The target is a RES domain-containing protein from an unclassified Mesorhizobium.

Target sequence: MHVYRIEHPNHPDEGPWQTGAVYRYDANRREDACSAYDHPGPRCSGEAGTALSHIFRQDRSARESYVFGFRSKTQLVLWFSSKAGRQAMQEAGTATLRVYEVAPEHVAKGNRQVAFKRDAARPVATLNLATFKPAGEC

Starting binder sequence: SGIEKLRITFKNFQKKVDKIQKSSDGSSSYRRFRKAYRKFYKKLEKVVNKYEEELEDSDEVIKFFENASKYVNRMRRLFRRRSR

Here is the predicted structure of the unmutated complex.
């Protein structure tokens, strides 16, 4: 199955919170009422009963093999609905959209995001965060 | 269809926002708007998850969310001005 991860283009283990890309999104989201921080984390009641929530009940070593992403472009846009905010993340050079192919047994689905084992995932595309076209097409 | 349910959900949210806007109690309108907005996005989440295969990579759906976001931000700014 495909999963979509916002990550540093040259350091794929670095997500948008580690790089600070979410602060660039929030500073430039203009017409979006929702901050990147307003969405539920994996331990929030909004994820209760999901496979994603279950992984966060595991010990630290078990859950550390997972990274966050989205099941689809639609799930991503539900979280990051500001095109201007996504464009700012991309233009800063600290975030891009990576598409991975990963077996479903290595994906933990949640209501607003997924976690997946990146070591079991194969990168298949790099997309522009604002346009969702291949990177280098604007 | 999933896209029709998204549009119906947005229309119902707009009706709720209109009722808040027409209310004479302007001091609580921003708080009531934010509550309605959070509930709206929770409903959108449920539709996206229920119709996952139909909705997952649709350009029409992506544009829906971008447009809904613009509406929400416009109304949020309006209610913030009233509640000052």
């Amino acid at each position: 199955m495909h999963v979509y991860r916002i990550e540093h283009p040259n350091h794929p283990d670095e997500g948008p919170w580690q790089t600070g890309a979410v602060y660039r999104y929030d500073a430039n989201r203009r017409e979006d009422a929702c901050s990147a921080y307003d969405h539920p984390g994996p331990r929030c009641s909004g994820e209760a009963g999901t496979a994603l929530s279950h992984i966060f009940r595991q010990d630290r070593s078990a859950r550390e093999s997972y990274v966050f992403g989205f099941r689809s472009k639609t799930q991503l846009v539900l979280w990051f609905s500001s095109k201007a905010g996504r464009q700012a993340m991309q233009e800063a050079g600290t975030a891009t959209l990576r598409v991975y192919e990963v077996a479903p047994e290595h994906v933990a689905k949640g209501n607003r995001q997924v976690a997946f084992k990146r070591d079991a995932a194969r990168p298949v595309a790099t997309l522009n965060l604002a346009t969702f076209k291949p990177a280098g097409e604007c | 269809s999933g896209i029709e349910k998204l549009r119906i959900t947005f229309k119902n949210f707009q009706k709720k926002v209109d009722k808040i806007q027409k209310s004479s109690d302007g001091s609580s309108s921003y708080r009531r708007f934010r509550k309605a907005y959070r509930k709206f996005y929770k409903k959108l989440e449920k539709v996206v998850n229920k119709y996952e295969e139909e909705l997952e990579d649709s350009d029409e759906v992506i544009k829906f969310f971008e447009n809904a976001s613009k509406y929400v931000n416009r109304m949020r700014r309006l209610f913030r001005r009233r509640s000052r």

All structures and binding outcomes here are computed predictions, and none has been checked by experiment.

## Trial 1: F65D/E66K/K70E

Three swaps change the charge of the binder's helix 3. F65 rests against the target's V77 and L78, E66 contacts target K83 and forms a salt bridge with R86, and K70 lies against target E31.

The variant is a far poorer predicted binder, so the starting design remains the parent, the one that new swaps are made on. No reliable bound arrangement emerges. Putting a charge against hydrophobic residues and reversing a salt bridge are both plausible causes.

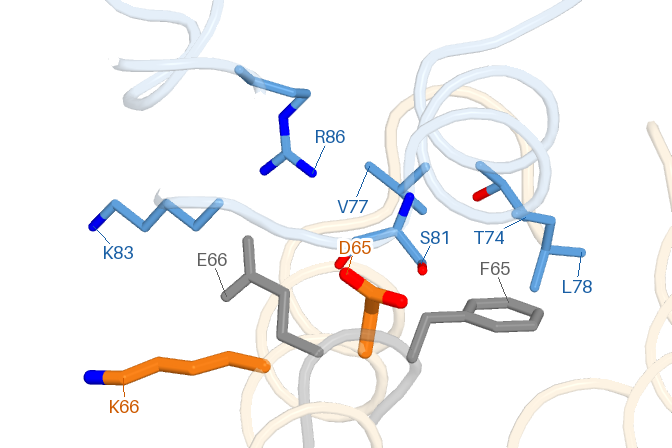
F65D and E66K near target V77, L78 and R86, with old side chains in gray, new ones in orange and target residues in blue. Dashes in these pictures mark polar contacts in a single prediction; some don't hold up in repeat predictions, and the text doesn't count them.

## Trial 2: Y37M

Y37, on the binder's helix 2, leans on the target's A33 and C34. With methionine there, the score is essentially unchanged and the parent stays. M37 only grazes those residues, and binder Y41 loses its contact with target L78, suggesting that neither interaction contributes much.

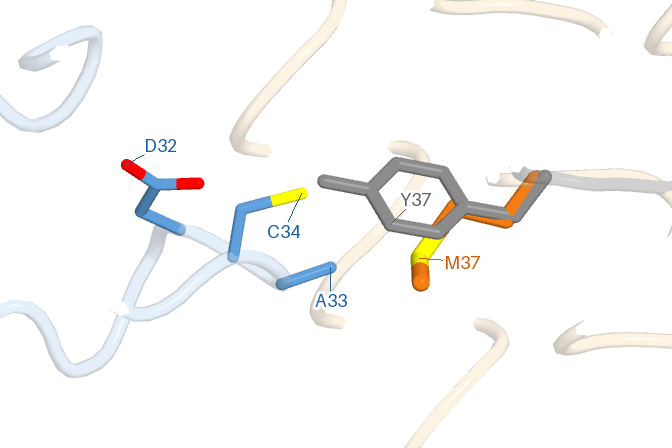
Y37M beside target D32, A33 and C34.

## Trial 3: K42W/E66W/R76F

Three charged binder residues become aromatic. K42 on helix 2 brushes target R112. On helix 3, E66 meets target K83 and R86, while R76 touches target A33 and sits near the like charge of R29.

Together the swaps are predicted to impair binding severely, and they are dropped. W66 still touches K83 but cannot form the R86 salt bridge, F76 has no lasting contact, and W42 stays peripheral. Binder E56 also loses its salt bridge to target R71. The rings apparently offer little in return.

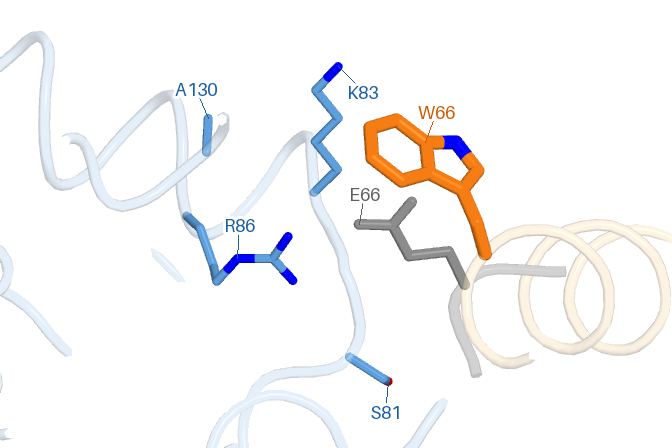
E66W with target S81, K83 and R86.

## Trial 4: E66K

This time the charge at binder position 66, next to target K83 and R86, is reversed on its own. The design is far inferior by the score and is discarded. K66 finds no stable partner, and binder I62 comes away from target V77. This positive patch probably favors an acid and repels lysine, which could explain much of trial 1.

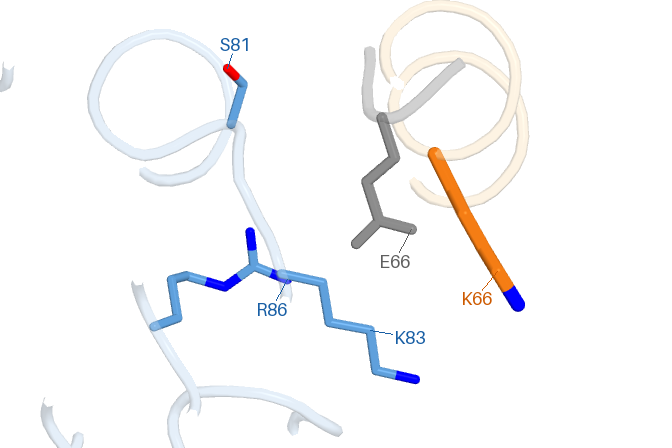
E66K near target K83 and R86.

## Trial 5: R38N/N49M/D57E

On binder helix 2, R38 skims target D38 and N49 hydrogen-bonds to the backbone of target N111. In the following loop, D57 hydrogen-bonds to target Y4 and the backbone of K73.

The result is a poorer predicted binder, so the parent stands. N38 has no steady partner, M49 simply rests on N111, and E57 keeps the Y4 bond while forming a salt bridge with K73. Both hydrogen bonds to the target's backbone are gone, along with two salt bridges elsewhere, and these losses may outweigh the new pairing.

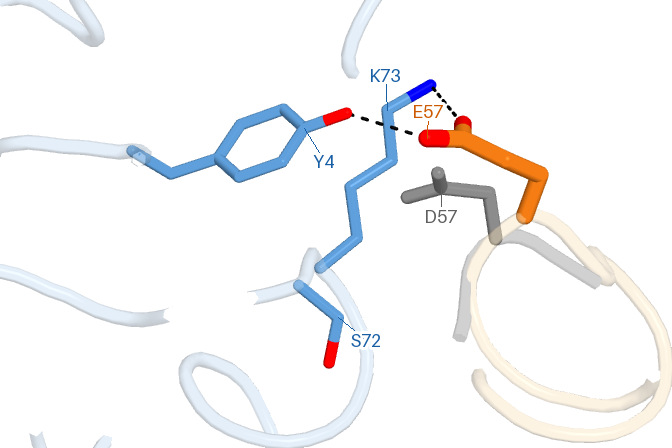
D57E among target Y4, S72 and K73.

## Trial 6: F65I

The binder's F65, on helix 3 against target V77 and L78, becomes a smaller, branched isoleucine. This swap is predicted to improve binding, and the variant becomes the parent.

I65 keeps both contacts. Around it, binder L44 now reaches target L78 and binder S69 reaches target A33, while a few other contacts lapse. Isoleucine may let the two helices settle more comfortably on this hydrophobic patch.

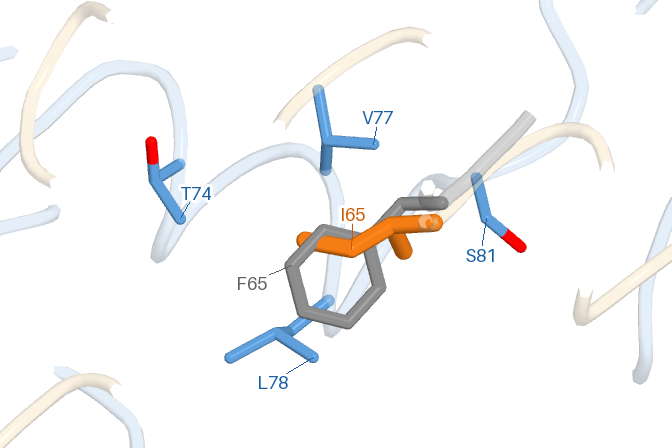
F65I facing target T74, V77, L78 and S81.

## Trial 7: E52R/D57E/I65M

In the binder's loop, E52 forms a salt bridge with target R71 and D57 bonds to the backbone of target K73. I65 covers target V77 and L78.

By the score this combination is far inferior, and it is set aside. R52 puts a positive charge beside R71, E57 trades the backbone bond for a salt bridge, and M65 shifts to target T74. Binder L44 and V48 also lose hold of target L78. With so much disturbed, no one swap can take the blame.

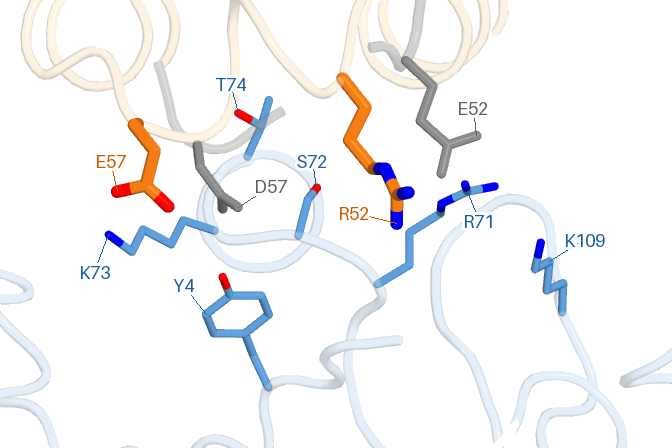
D57E and E52R near target Y4, R71, K73 and K109.

## Trial 8: E45D

E45, on binder helix 2, lies against target N111 and forms a salt bridge with R112. Shortening it by one carbon gives a poorer predicted binder, which is not kept. D45 retains the salt bridge but no longer touches N111, so reach seems to matter here, beyond charge alone.

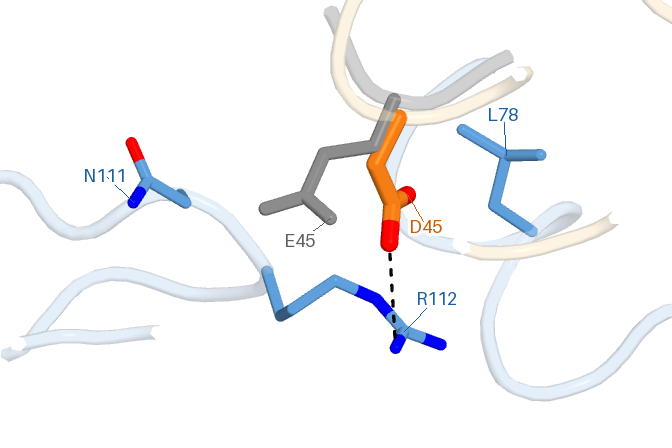
E45D with target L78, N111 and R112.

## Trial 9: N49Y/E56W/I65F

Aromatic rings replace binder N49, which bonds to the backbone of target N111, E56, which pairs with target R71, and I65, which sits on target V77 and L78.

Predicted binding is badly impaired, and the parent is retained. The binder cannot be placed with confidence, leaving no contacts to explain the result. The return to F65 undoes an earlier gain, but the starting design docks with that residue, so the other swaps probably contribute.

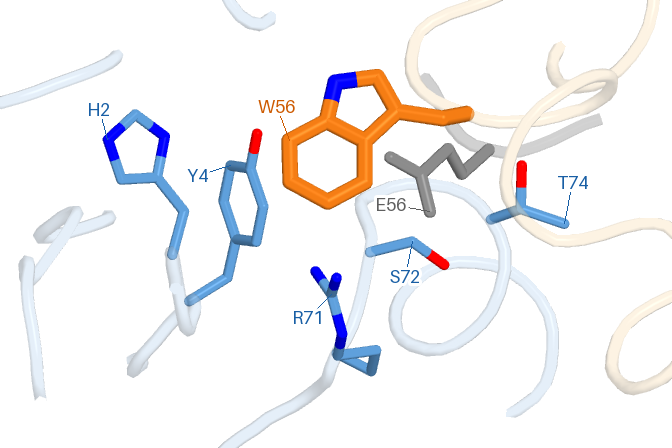
E56W near target H2, Y4 and R71.

## Trial 10: E45D/L55F/E56Y

The shortening of E45, beside target N111 and R112, now comes with two swaps in the binder's loop. There, the backbone of L55 hydrogen-bonds to target T74 and E56 pairs with target R71.

The variant is inferior by the score and goes no further. Y56 gains hydrogen bonds to target H2 and Y4, but its salt bridge is gone, F55 hardly meets T74, and D45 again misses N111. Since E45D is unfavorable alone, the effect of the loop swaps is unclear.

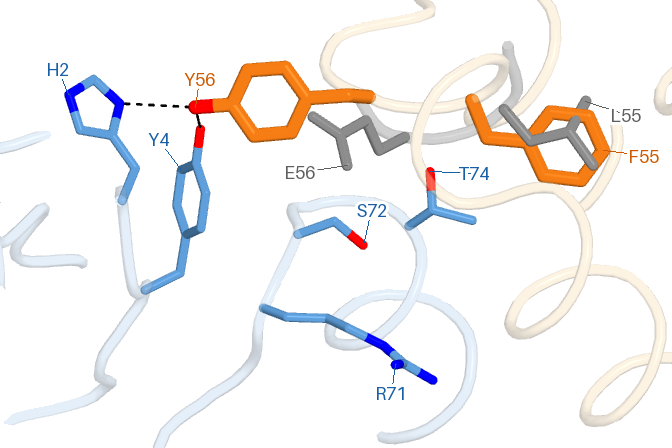
E56Y and L55F beside target H2, Y4, R71 and T74.

## Trial 11: E45K/E52D/I65Y

Binder E45, the partner of target R112, reverses charge, and E52, the partner of target R71, shortens. I65, on target V77 and L78, becomes tyrosine.

This is a much poorer predicted binder, and the parent carries on. No dependable complex is modelled. Lysine may be repelled by R112, and tyrosine may be too bulky or polar for the hydrophobic patch, but both ideas rest on chemistry alone.

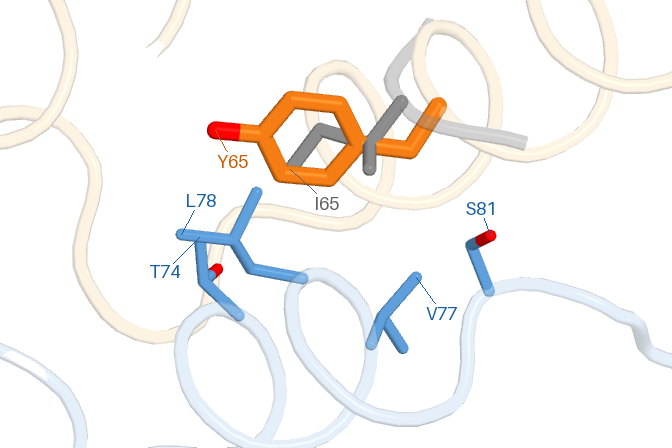
I65Y with target T74, V77 and L78.

## Trial 12: Y41V/E45Y/N73A

On binder helix 2, Y41 has no lasting target contact in the parent, while E45 meets target N111 and R112. On helix 3, N73 touches target E31 and bonds to the backbone of A33.

The triple swap is superior by the score and becomes the new parent. Y45 gives up the salt bridge, but it hydrogen-bonds to target H39 and lies against H39, L78 and R112. V41 makes only glancing contacts, and A73 sits against target E31 and D32. The tyrosine's broad contact is a likely source of the gain, though this trial does not isolate it.

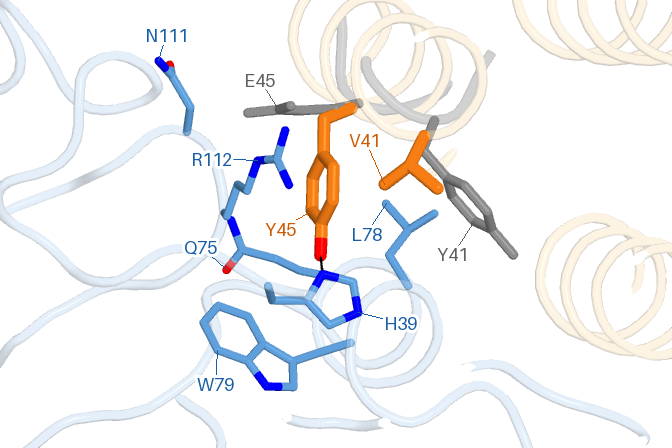
E45Y and Y41V near target H39, L78 and R112.

## Trial 13: R77A

R77, on binder helix 3, only brushes target E31 in the new parent. Trimming it to alanine leaves predicted binding about the same, and the parent is kept. A77 has no regular contact with the target, so the arginine appears dispensable.

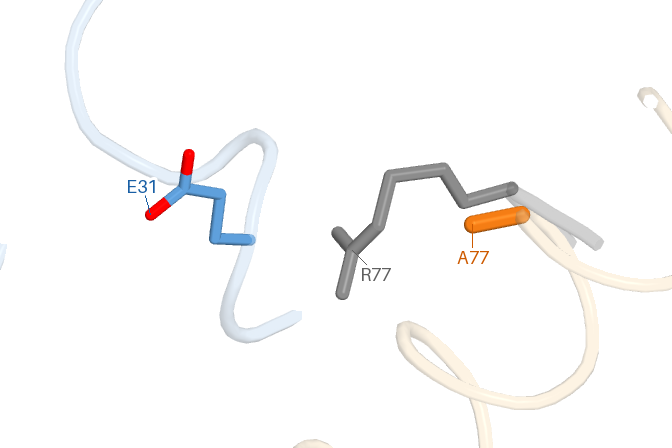
R77A near target E31.

## Trial 14: Y45Q

Glutamine replaces the binder's Y45, which spans target H39, L78 and R112. The swap is predicted to impair binding, so tyrosine stays. Q45 touches and hydrogen-bonds to R112 but loses H39 and L78. This supports the idea that the ring earns its place by engaging several neighbors at once.

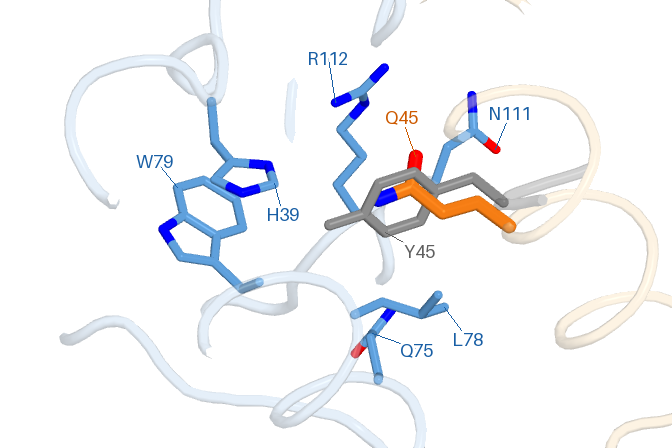
Y45Q among target H39, L78 and R112.

## Trial 15: Y37H/K42E/D57N

On binder helix 2, Y37 rests on target C34 and K42 grazes target R112. The loop's D57 hydrogen-bonds to target Y4 and the K73 backbone, and its own backbone bonds to T74.

The score is about level, and the parent is unchanged. H37 and E42 touch the target only lightly, while N57 preserves all of those hydrogen bonds. Asparagine is nearly the shape of aspartate, suggesting that geometry matters more than charge at position 57.

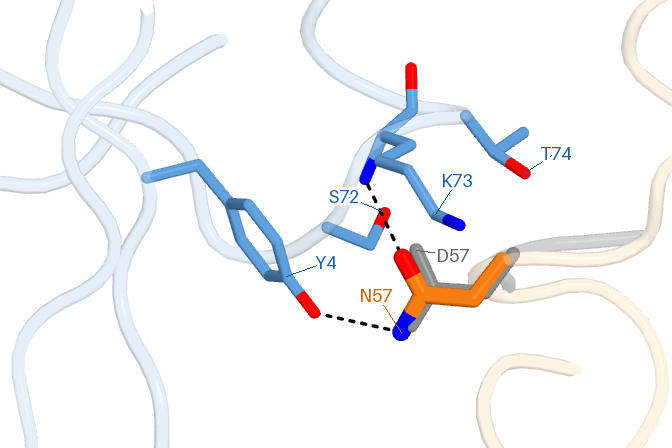
D57N with target Y4, S72, K73 and T74.

## Trial 16: R77Q

Binder R77, in marginal contact with target E31, now becomes glutamine. The variant is neither a better nor a poorer predicted binder and is not adopted. Q77 is just as loosely associated with E31, which agrees with the alanine result that this position asks for little.

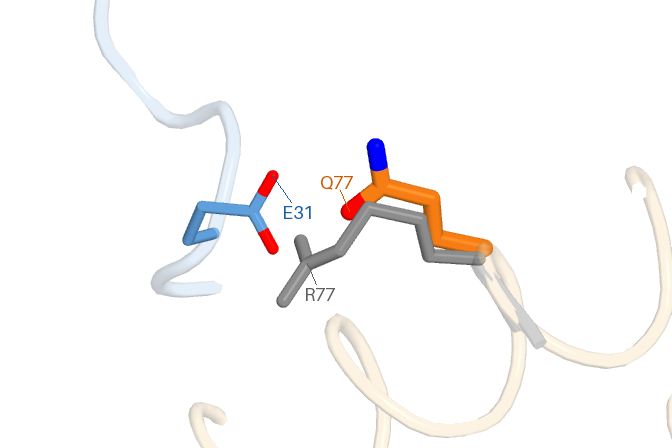
R77Q beside target E31.

## Trial 17: K42E/E56K/L78I

Two charges flip: binder K42, which skims target R112, and binder E56, which in this parent only brushes target R71, S72 and T74. The binder's own L78, on helix 3 with no steady target contact, becomes isoleucine.

Predicted binding hardly moves, and the parent stays. E42 and K56 remain peripheral, I78 finds no partner, and binder R77 gains a salt bridge to target E31. Charge reversal seems tolerable where side chains are so weakly engaged.

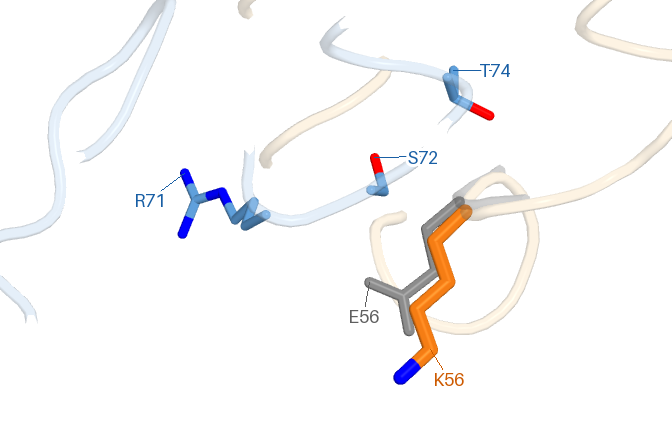
E56K near target R71, S72 and T74.

## Trial 18: D57V

Valine replaces the binder loop's D57, which nestles against target S72 and hydrogen-bonds with Y4, K73 and T74. The design is far inferior by the score and is rejected.

V57 holds none of these contacts, and binder Y45 no longer lies against target H39. Valine's side chain cannot hydrogen-bond. Given the tolerance for asparagine, losing those bonds is a likelier cause than losing the charge.

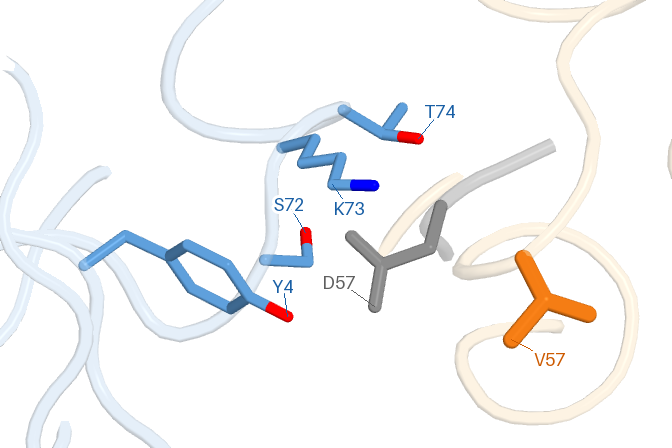
D57V beside target Y4, S72, K73 and T74.

## Trial 19: K70L/R74E/R76Q

Three positive residues on binder helix 3 are replaced. K70 touches target D32 and shares a backbone hydrogen bond with it, R74 has no stable target contact, and R76 bonds to the backbone of target A33 near R29.

The score shows no real change, so the parent remains. L70 and E74 make no lasting contacts and Q76 just reaches target E31, while binder R80 gains a salt bridge to E31. That pairing, and relief of repulsion from R29, may offset the lost bonds.

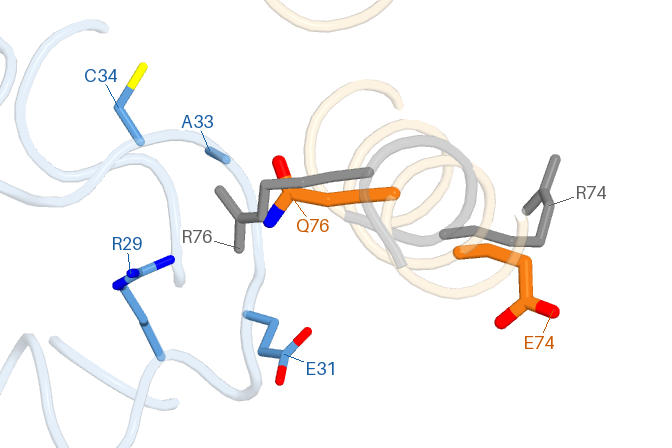
R76Q and R74E with target R29, E31, A33 and C34.

## What this target wants

The best design is the one from trial 12, a far better predicted binder than the start, with a confidently modelled interface. It carries Y41V/E45Y/F65I/N73A.

Final binder sequence: SGIEKLRITFKNFQKKVDKIQKSSDGSSSYRRFRKAYRKFVKKLYKVVNKYEEELEDSDEVIKFIENASKYVARMRRLFRRRSR

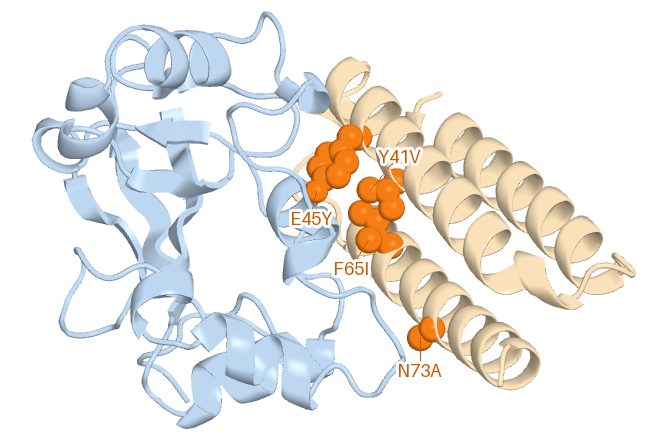
The final complex, with the target in pale blue, the binder in pale orange and side chains that differ from the start as orange spheres.

The predictions favor aliphatic side chains over the target's V77 and L78, supplied by binder L44, V48, I62 and I65. At position 65, isoleucine outperforms phenylalanine, while aspartate, methionine and tyrosine appear only in unfavorable combinations. Nearby, binder position 45 does best with a tyrosine that spans target H39, L78 and R112. Aspartate and glutamine each fall short of the residue they replace there.

Polar contacts surround this core. Binder position 57 favors a short hydrogen-bonding side chain, aspartate or apparently asparagine, for target Y4 and the K73 backbone. Position 66 favors glutamate opposite target R86. Binder E52, paired with target R71, and N49, bonded to the backbone of target N111, also look worth keeping, although neither is changed alone.

Binder positions 37, 42, 70, 74, 76, 77 and 78 tolerate at least some swaps, as does 56 once it is loosely engaged. The clearest things to avoid for predicted binding are a positive charge at 66, a hydrophobic residue such as valine at 57, and a side chain at 45 that engages only target R112.